Student: The target is a DUF6916 family protein from Paenibacillus barengoltzii.

Target sequence: MSKQWGYTTAREWIGDSVLVHPEGEEALSLRLVKVIDKGAAGPYEQFSLLFSGAVDRFLRQGLYRVEHPSVGSALWMLVPVGQDEDGYVYEAAFSISKTAESSKREEKRV

Starting minibinder: MKIYNISVEFVEEKEFDGETYYLYVVRADIEDEGKRYRRSIPLLFTEDGELVQYGTVDEPLDLN

In silico complex, binder last:
């Protein structure tokens, strides 16, 4: 089960790694190198996590199970966006409701 | 900037930890300042219809 987290919390993880479990392959560690605030998009607040992987392993755009102590176990879409000297670079771009009631439309129940 | 050939494709449904997610891809061809490319925008939704992840993948169009 995934844990509650967001932009501010993710910035504390810069330099840490998440473990990615591609189907039928060995787990791959991706190191968080940057957190980007993308601002608002309509009803959503958006931010991106950029990860550096490995030079000899490539992950195509797709859905992957990931693990991290602060996230728990989650399903993330990863998008390859480039390469650096340490390996391929991936983006996980997240979108959340702009209001604090993103946790289940609580406002409509009251 | 000019935008052509807009399409939406349903890619897959995926269950994880008791939740269901739907992956769509919006594609468009873009012409901007003499450059032409195909932009794919994957969109990941929950069963409740909330957008939770997205992306952008650009690939050059083979014009030549």
């Amino acid at each position: 089960m995934s844990k509650q987290w967001g932009y501010t919390t993710a910035r504390e993880w810069i330099g840490d790694s998440v473990l990615v479990h591609p189907e039928g392959e060995e787990a791959l560690s991706l190191r968080l190198v940057k957190v980007i605030d993308k601002g608002a998009a309509g009803p959503y607040e958006q931010f991106s996590l950029l990860f550096s992987g490995a030079v000899d392993r490539f992950l195509r755009q797709g859905l992957y199970r990931v693990e991290h102590p602060s996230v728990g176990s989650a399903l993330w879409m990863l998008v390859p966006v480039g390469q650096d000297e340490d390996g391929y670079v991936y983006e996980a771009a997240f979108s959340i409701s702009k209001t604090a009631e993103s946790s289940k439309r609580e406002e409509k129940r009251v | 900037m000019k935008i052509y050939n807009i399409s939406v494709e349903f890619v897959e449904e995926k269950e994880f930890d008791g939740e269901t997610y739907y992956l769509y891809v919006v594609r468009a061809d873009i012409e901007d300042e003499g450059k032409r490319y195909r932009r794919s925008i994957p969109l990941l939704f929950t069963e409740d219809g909330e957008l939770v992840q997205y992306g952008t993948v650009d690939e050059p169009l083979d014009l030549n």

Tutor: All structures and effects here are computed, by comparing predicted interfaces, and none is measured.

Student: In a binder loop, Leu51 rests against target Ser95. What does Leu51→Ile do?

Tutor: It is predicted to diminish binding. Ile51 makes no steady contact, perhaps because branching near the backbone fits poorly here.

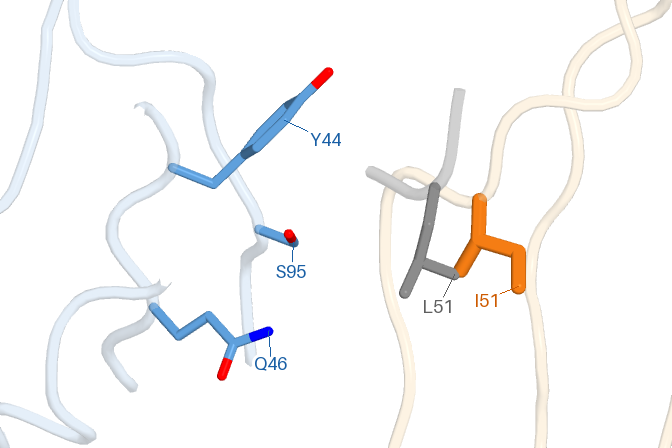
Leu51→Ile near target Tyr44, Gln46 and Ser95, with the old side chain gray, the new orange and the target blue. Dashes in these pictures mark polar contacts in a single prediction; some don't hold up in repeat predictions, and the text doesn't count them.

Student: Binder Glu50 only grazes target Tyr44 and Ser97. What about Glu50→Ile?

Tutor: Predicted affinity is about the same. Ile50 just brushes the target, so the starting design remains the parent.

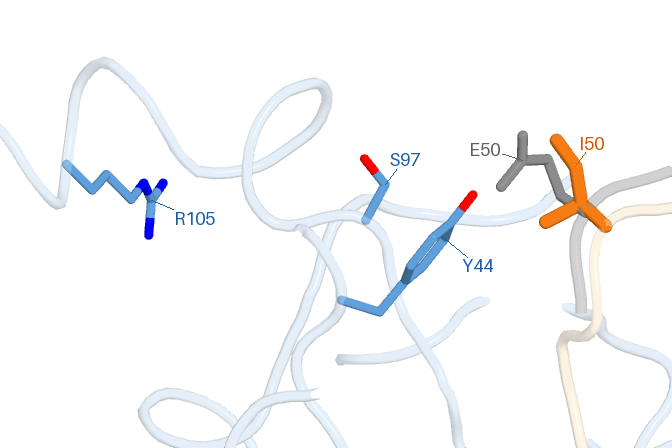
Glu50→Ile near target Tyr44, Ser97 and Arg105.

Student: Suppose we combine Leu23→Tyr, Glu50→Lys and Leu51→Gln? Leu23, on the binder's third strand, hardly reaches target Gln61 and Met77.

Tutor: The modelled interface improves, making this the parent. Tyr23 hydrogen-bonds to target Gln61 and meets Leu63 and Met77. Lys50 pairs backbones with target Ser97, and Gln51 leans on target Phe94. Tyrosine's reach and hydroxyl plausibly help, but no single substitution can take the credit.

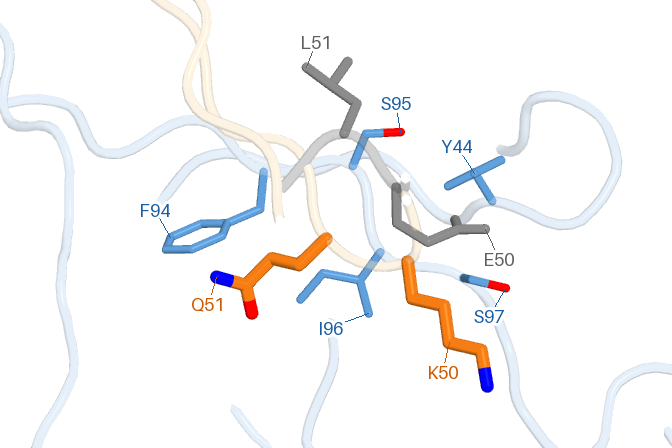
Glu50→Lys and Leu51→Gln near target Tyr44, Phe94 and Ser97, with the old binder laid onto the new pose.

Student: Pro42, on the binder's fourth strand, touches target Gln61 and Met77. How do Tyr23→Arg, Pro42→Met and Gln51→Met fare together?

Tutor: They come out behind in the prediction. Met42 additionally reaches target Val79, but Arg23 keeps only target Leu63, and Met51 hardly touches anything. The pose shifts and the Ser97 pairing goes, so blame is hard to assign.

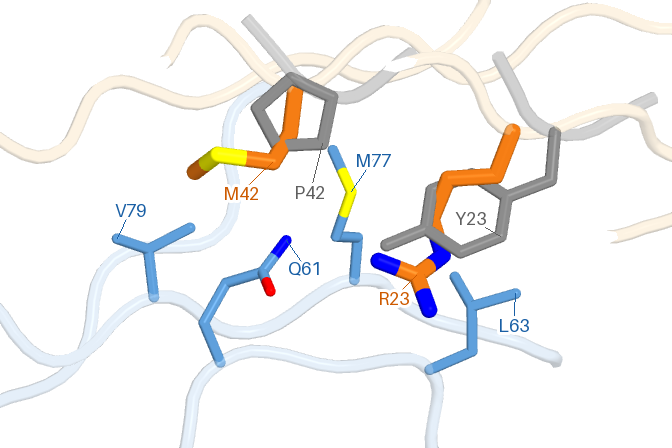
Tyr23→Arg and Pro42→Met near target Gln61, Leu63, Met77 and Val79.

Student: And Gln51→Leu alone, at the contact with target Phe94?

Tutor: Computed binding goes down sharply. Leu51 merely skims target Ser95, and binder Gly49 and Lys50 lose their hydrogen bonds to target Tyr44 and Ser97. In this parent, glutamine may help position the loop.

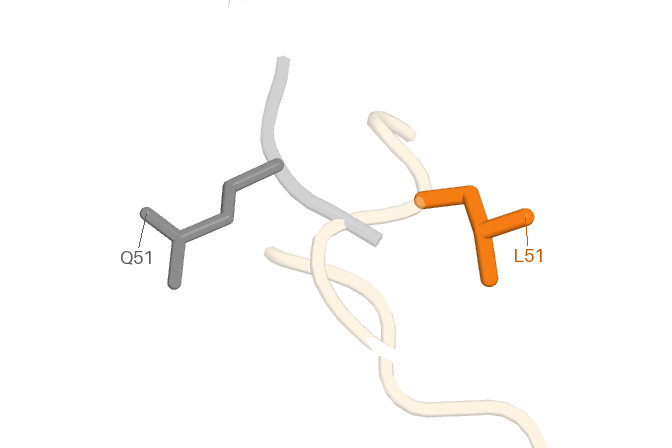
Gln51→Leu, with the old binder laid onto the new pose.

Student: Asp17, in another binder loop, grazes target Ser73. What about Asp17→Asn?

Tutor: Predicted affinity holds level, so the parent stays. Asn17 touches target Met1 and hydrogen-bonds to the Ser73 backbone, but these contacts seem to add little.

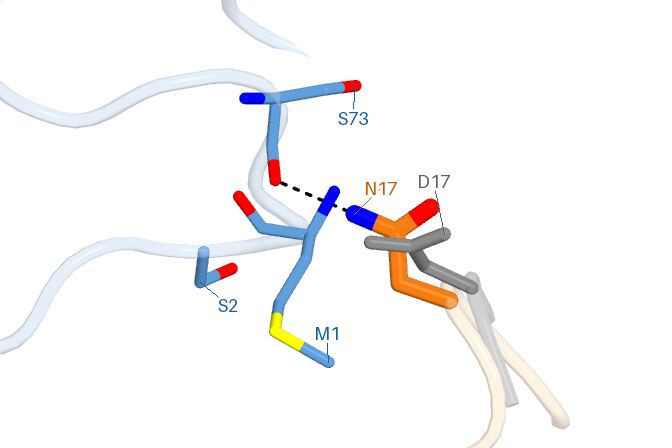
Asp17→Asn near target Met1, Ser2 and Ser73.

Student: Binder Leu44, on the fourth strand, sits against target Leu63 and Leu75. What happens with Leu44→Val?

Tutor: The modelled interface deteriorates. Val44 keeps target Leu63 but loses Leu75, and binder Tyr23 leaves Leu63. Valine is probably too short for this hydrophobic patch.

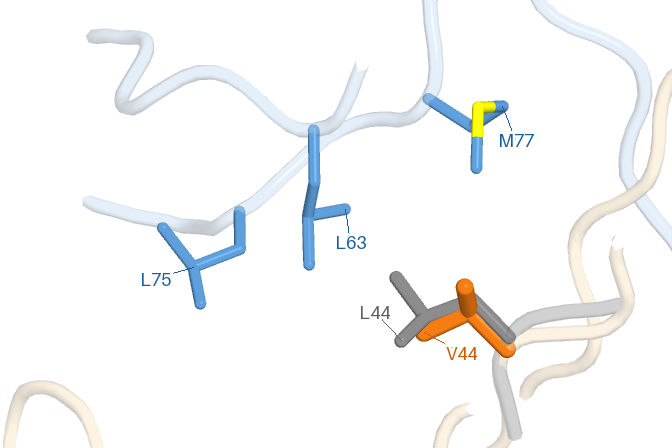
Leu44→Val near target Leu63, Leu75 and Met77.

Student: And Leu44→Tyr, against the same leucines?

Tutor: That design comes out far behind in the prediction. The ring reaches both, but binder Tyr21 loses target Leu75, while Tyr23 loses its bond to target Gln61 and Pro42 its contact there. The bulk likely disturbs its neighbours.

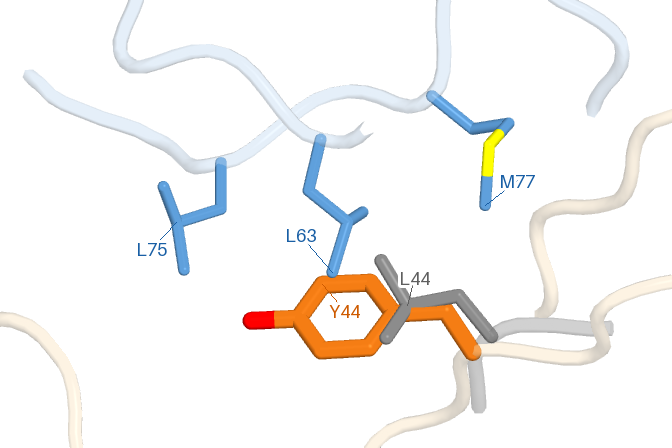
Leu44→Tyr near target Leu63, Leu75 and Met77.

Student: Phe16, on the binder's second strand, lies across target Arg65, Ser73, Ala74 and Leu75. What does Phe16→Lys do?

Tutor: It is predicted to diminish binding greatly, and no reliable pose emerges. Lysine presumably cannot replace the ring's broad nonpolar face, and it would put positive charge near target Arg65.

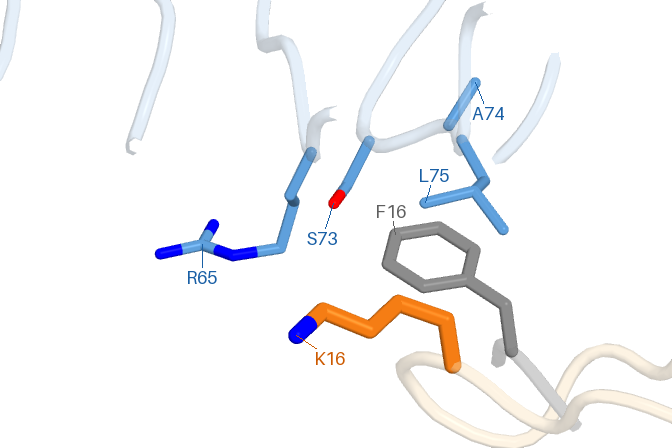
Phe16→Lys near target Arg65, Ser73, Ala74 and Leu75.

Student: What about Gln51→Arg, where the glutamine meets target Phe94?

Tutor: Predicted affinity is lower. Arg51 keeps target Phe94 and adds Ile96, yet binder Tyr23 and Pro42 lose their bond and contact with target Gln61. The longer side chain may nudge the binder away from that site.

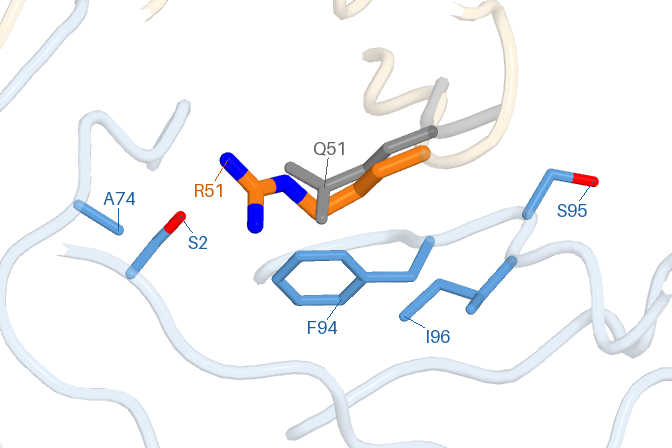
Gln51→Arg near target Phe94, Ser95 and Ile96.

Student: How does Pro42→Tyr fare, where the proline touches target Gln61 and Met77?

Tutor: Computed binding goes up, and this becomes the parent. Tyr42 has the same partners, so the contacts alone don't explain it. A broad ring may cover them better, and tyrosine generally suits a strand better than proline.

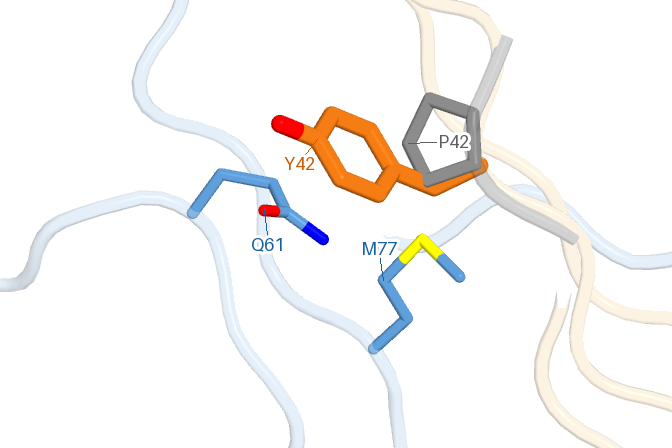
Pro42→Tyr near target Gln61 and Met77.

Student: Val57, on the binder's fifth strand, also touches target Gln61. What about Val57→Thr?

Tutor: The prediction hardly moves, so valine stays. Threonine keeps the contact, probably because its shape is similar.

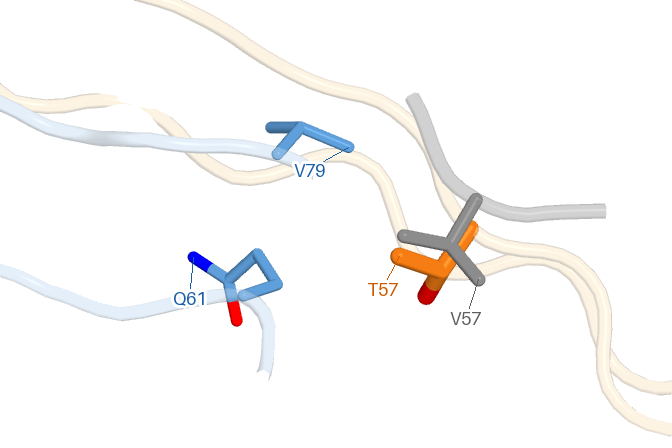
Val57→Thr near target Gln61 and Val79.

Student: On that strand, Tyr54 pairs backbones with target Ala93 and lies against Ala93 and Phe94. And Tyr54→Gln?

Tutor: Computed binding is essentially unchanged, and the parent stands. Gln54 loses the packing but retains the backbone pairing, which appears to matter more than the ring.

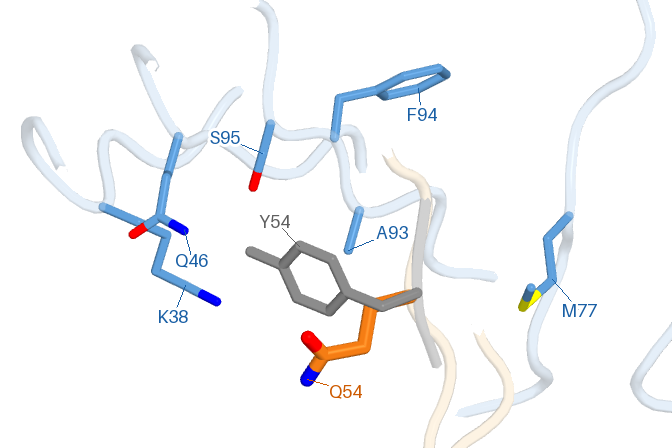
Tyr54→Gln near target Gln46, Ala93 and Phe94.

Student: What does Asp17→Asn do in this parent, where the aspartate brushes target Met1 and Ser73?

Tutor: Again predicted affinity is similar, and aspartate stays. Asn17 bonds to the target Ser73 backbone, perhaps gaining little because water could serve as well.

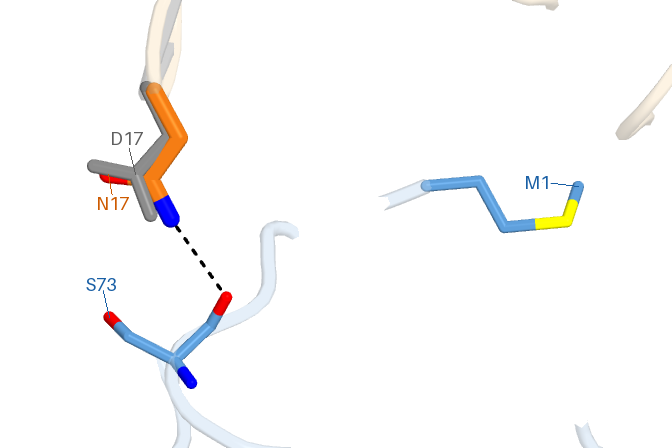
Asp17→Asn near target Met1 and Ser73.

Student: And Tyr42→Lys, where the ring covers target Gln61 and Met77?

Tutor: The modelled interface deteriorates badly. Lys42 holds only Met77, and binder Tyr23 and Val57 also let go of Gln61. A flexible, charged chain seems unable to support this cluster.

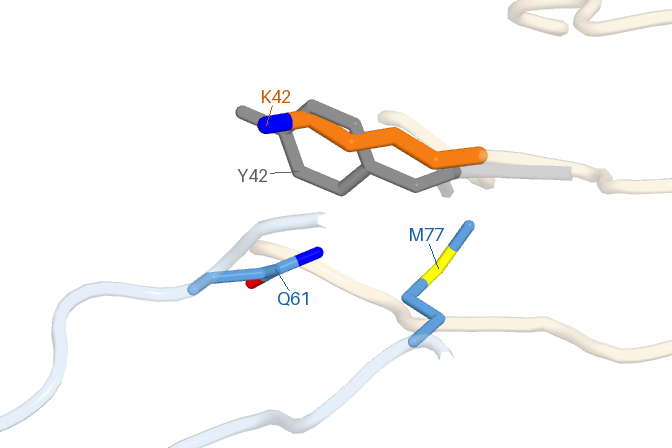
Tyr42→Lys near target Gln61 and Met77.

Student: Binder Lys50 lies against target Ser97 and pairs with its backbone. What about Lys50→Phe?

Tutor: Predicted affinity is much lower. The pairing survives, but the ring meets target Ala100 instead, and binder Tyr23 loses its bond to Gln61. The ring may tilt the binder, though the contacts leave so large a drop unexplained.

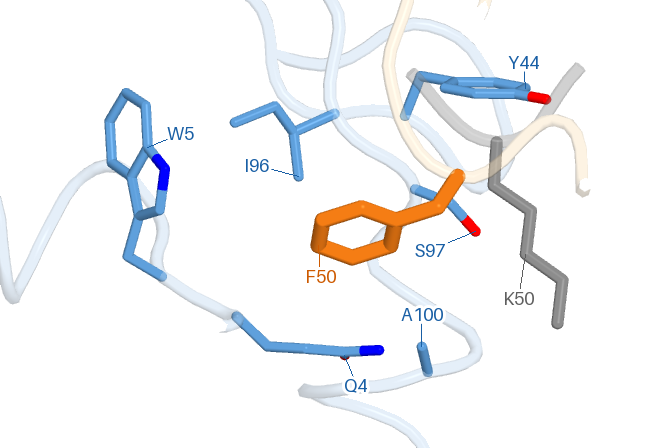
Lys50→Phe near target Tyr44, Ser97 and Ala100.

Student: What if Tyr21→Arg, Tyr23→Arg and Gln53→Glu come together? Tyr21 touches target Leu75, and Tyr23 engages target Gln61, Leu63 and Met77. Gln53, on the fifth strand, bonds to the target backbone at Leu75 and Met77 and touches Trp76 and Phe94.

Tutor: Computed binding goes down steeply, with no dependable pose. These charges face a largely nonpolar surface, and glutamate cannot donate hydrogen bonds as glutamine does. Any of the substitutions could be responsible.

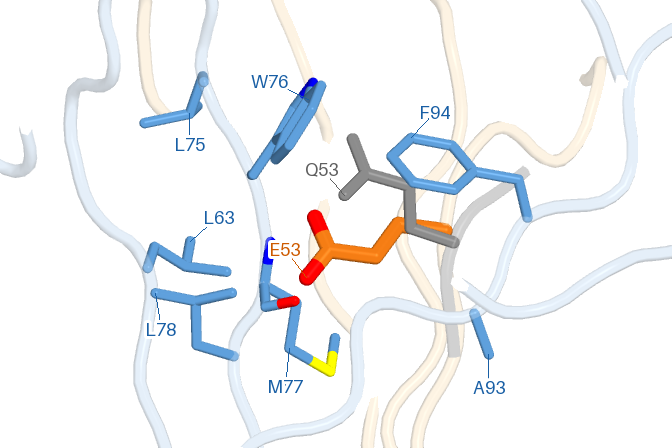
Gln53→Glu near target Leu75, Trp76, Met77 and Phe94, with the variant laid onto the earlier design's pose.

Student: Binder Gln51 still leans on target Phe94. How does Gln51→Leu fare in this parent?

Tutor: It is predicted to boost binding, and is carried forward. Leu51 lies against target Tyr44 and Ser95, with a backbone hydrogen bond to Tyr44. Binder Tyr54 bonds to target Gln46, although Tyr21 and Leu44 lose target Leu75. Only Tyr42 distinguishes this from the earlier attempt, so it may permit a seating that suits leucine.

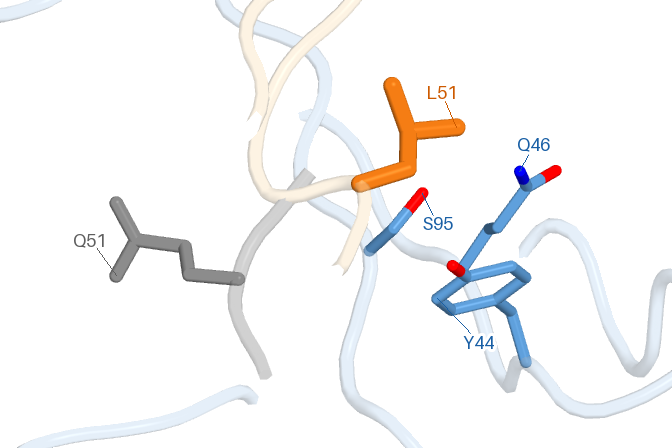
Gln51→Leu near target Tyr44, Gln46 and Ser95, with the old binder laid onto the new pose.

Student: And Gln53→Trp, where the glutamine bonds to the target backbone beside Trp76 and Phe94?

Tutor: It comes out far behind in the prediction, without a credible pose. Tryptophan is probably too bulky and cannot reproduce the amide's hydrogen bonds.

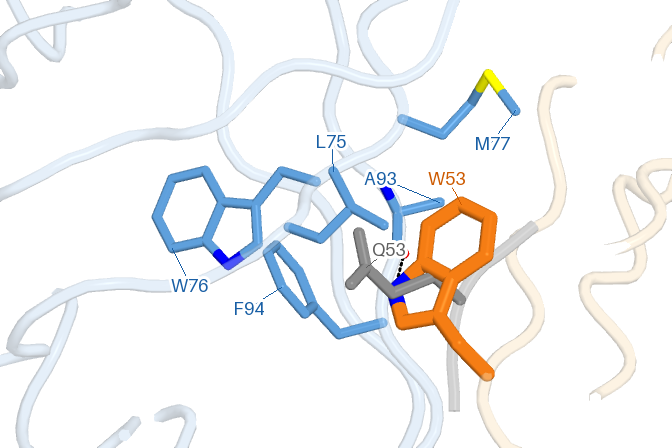
Gln53→Trp near target Leu75, Trp76, Met77 and Phe94.

Student: Which design is best overall?

Tutor: The one carrying Leu23→Tyr, Pro42→Tyr and Glu50→Lys, with Leu51 restored. Its modelled interface is confident, and its predicted affinity is far higher than at the start.

Its sequence: MKIYNISVEFVEEKEFDGETYYYYVVRADIEDEGKRYRRSIYLLFTEDGKLVQYGTVDEPLDLN

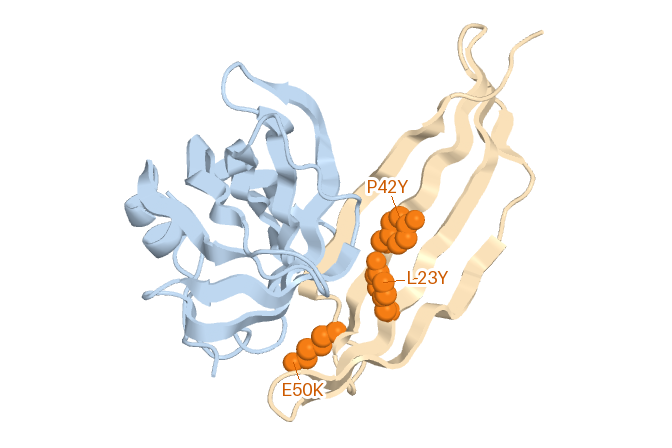
The final complex, with the target pale blue, the binder pale orange and side chains that differ from the start as orange spheres.

Student: So what does this target want from a binder?

Tutor: The predictions favor a binder strand whose Val52 and Tyr54 pair backbones with target Ser95 and Ala93, with the amide of Gln53 bonding to the target backbone at Leu75 and Met77. They favor aromatic cover from Phe16 over target Arg65 and Leu75, and from Tyr23 and Tyr42 around target Gln61 and Met77, plus a medium-sized leucine at binder position 44 against target Leu63.

Binder position 51 depends on context, preferring leucine once Tyr42 is present, while positions 17, 54 and 57 tolerate the changes tried. The predictions argue against lysine at 16 or 42, valine or tyrosine at 44, and bulky rings at 50 or 53.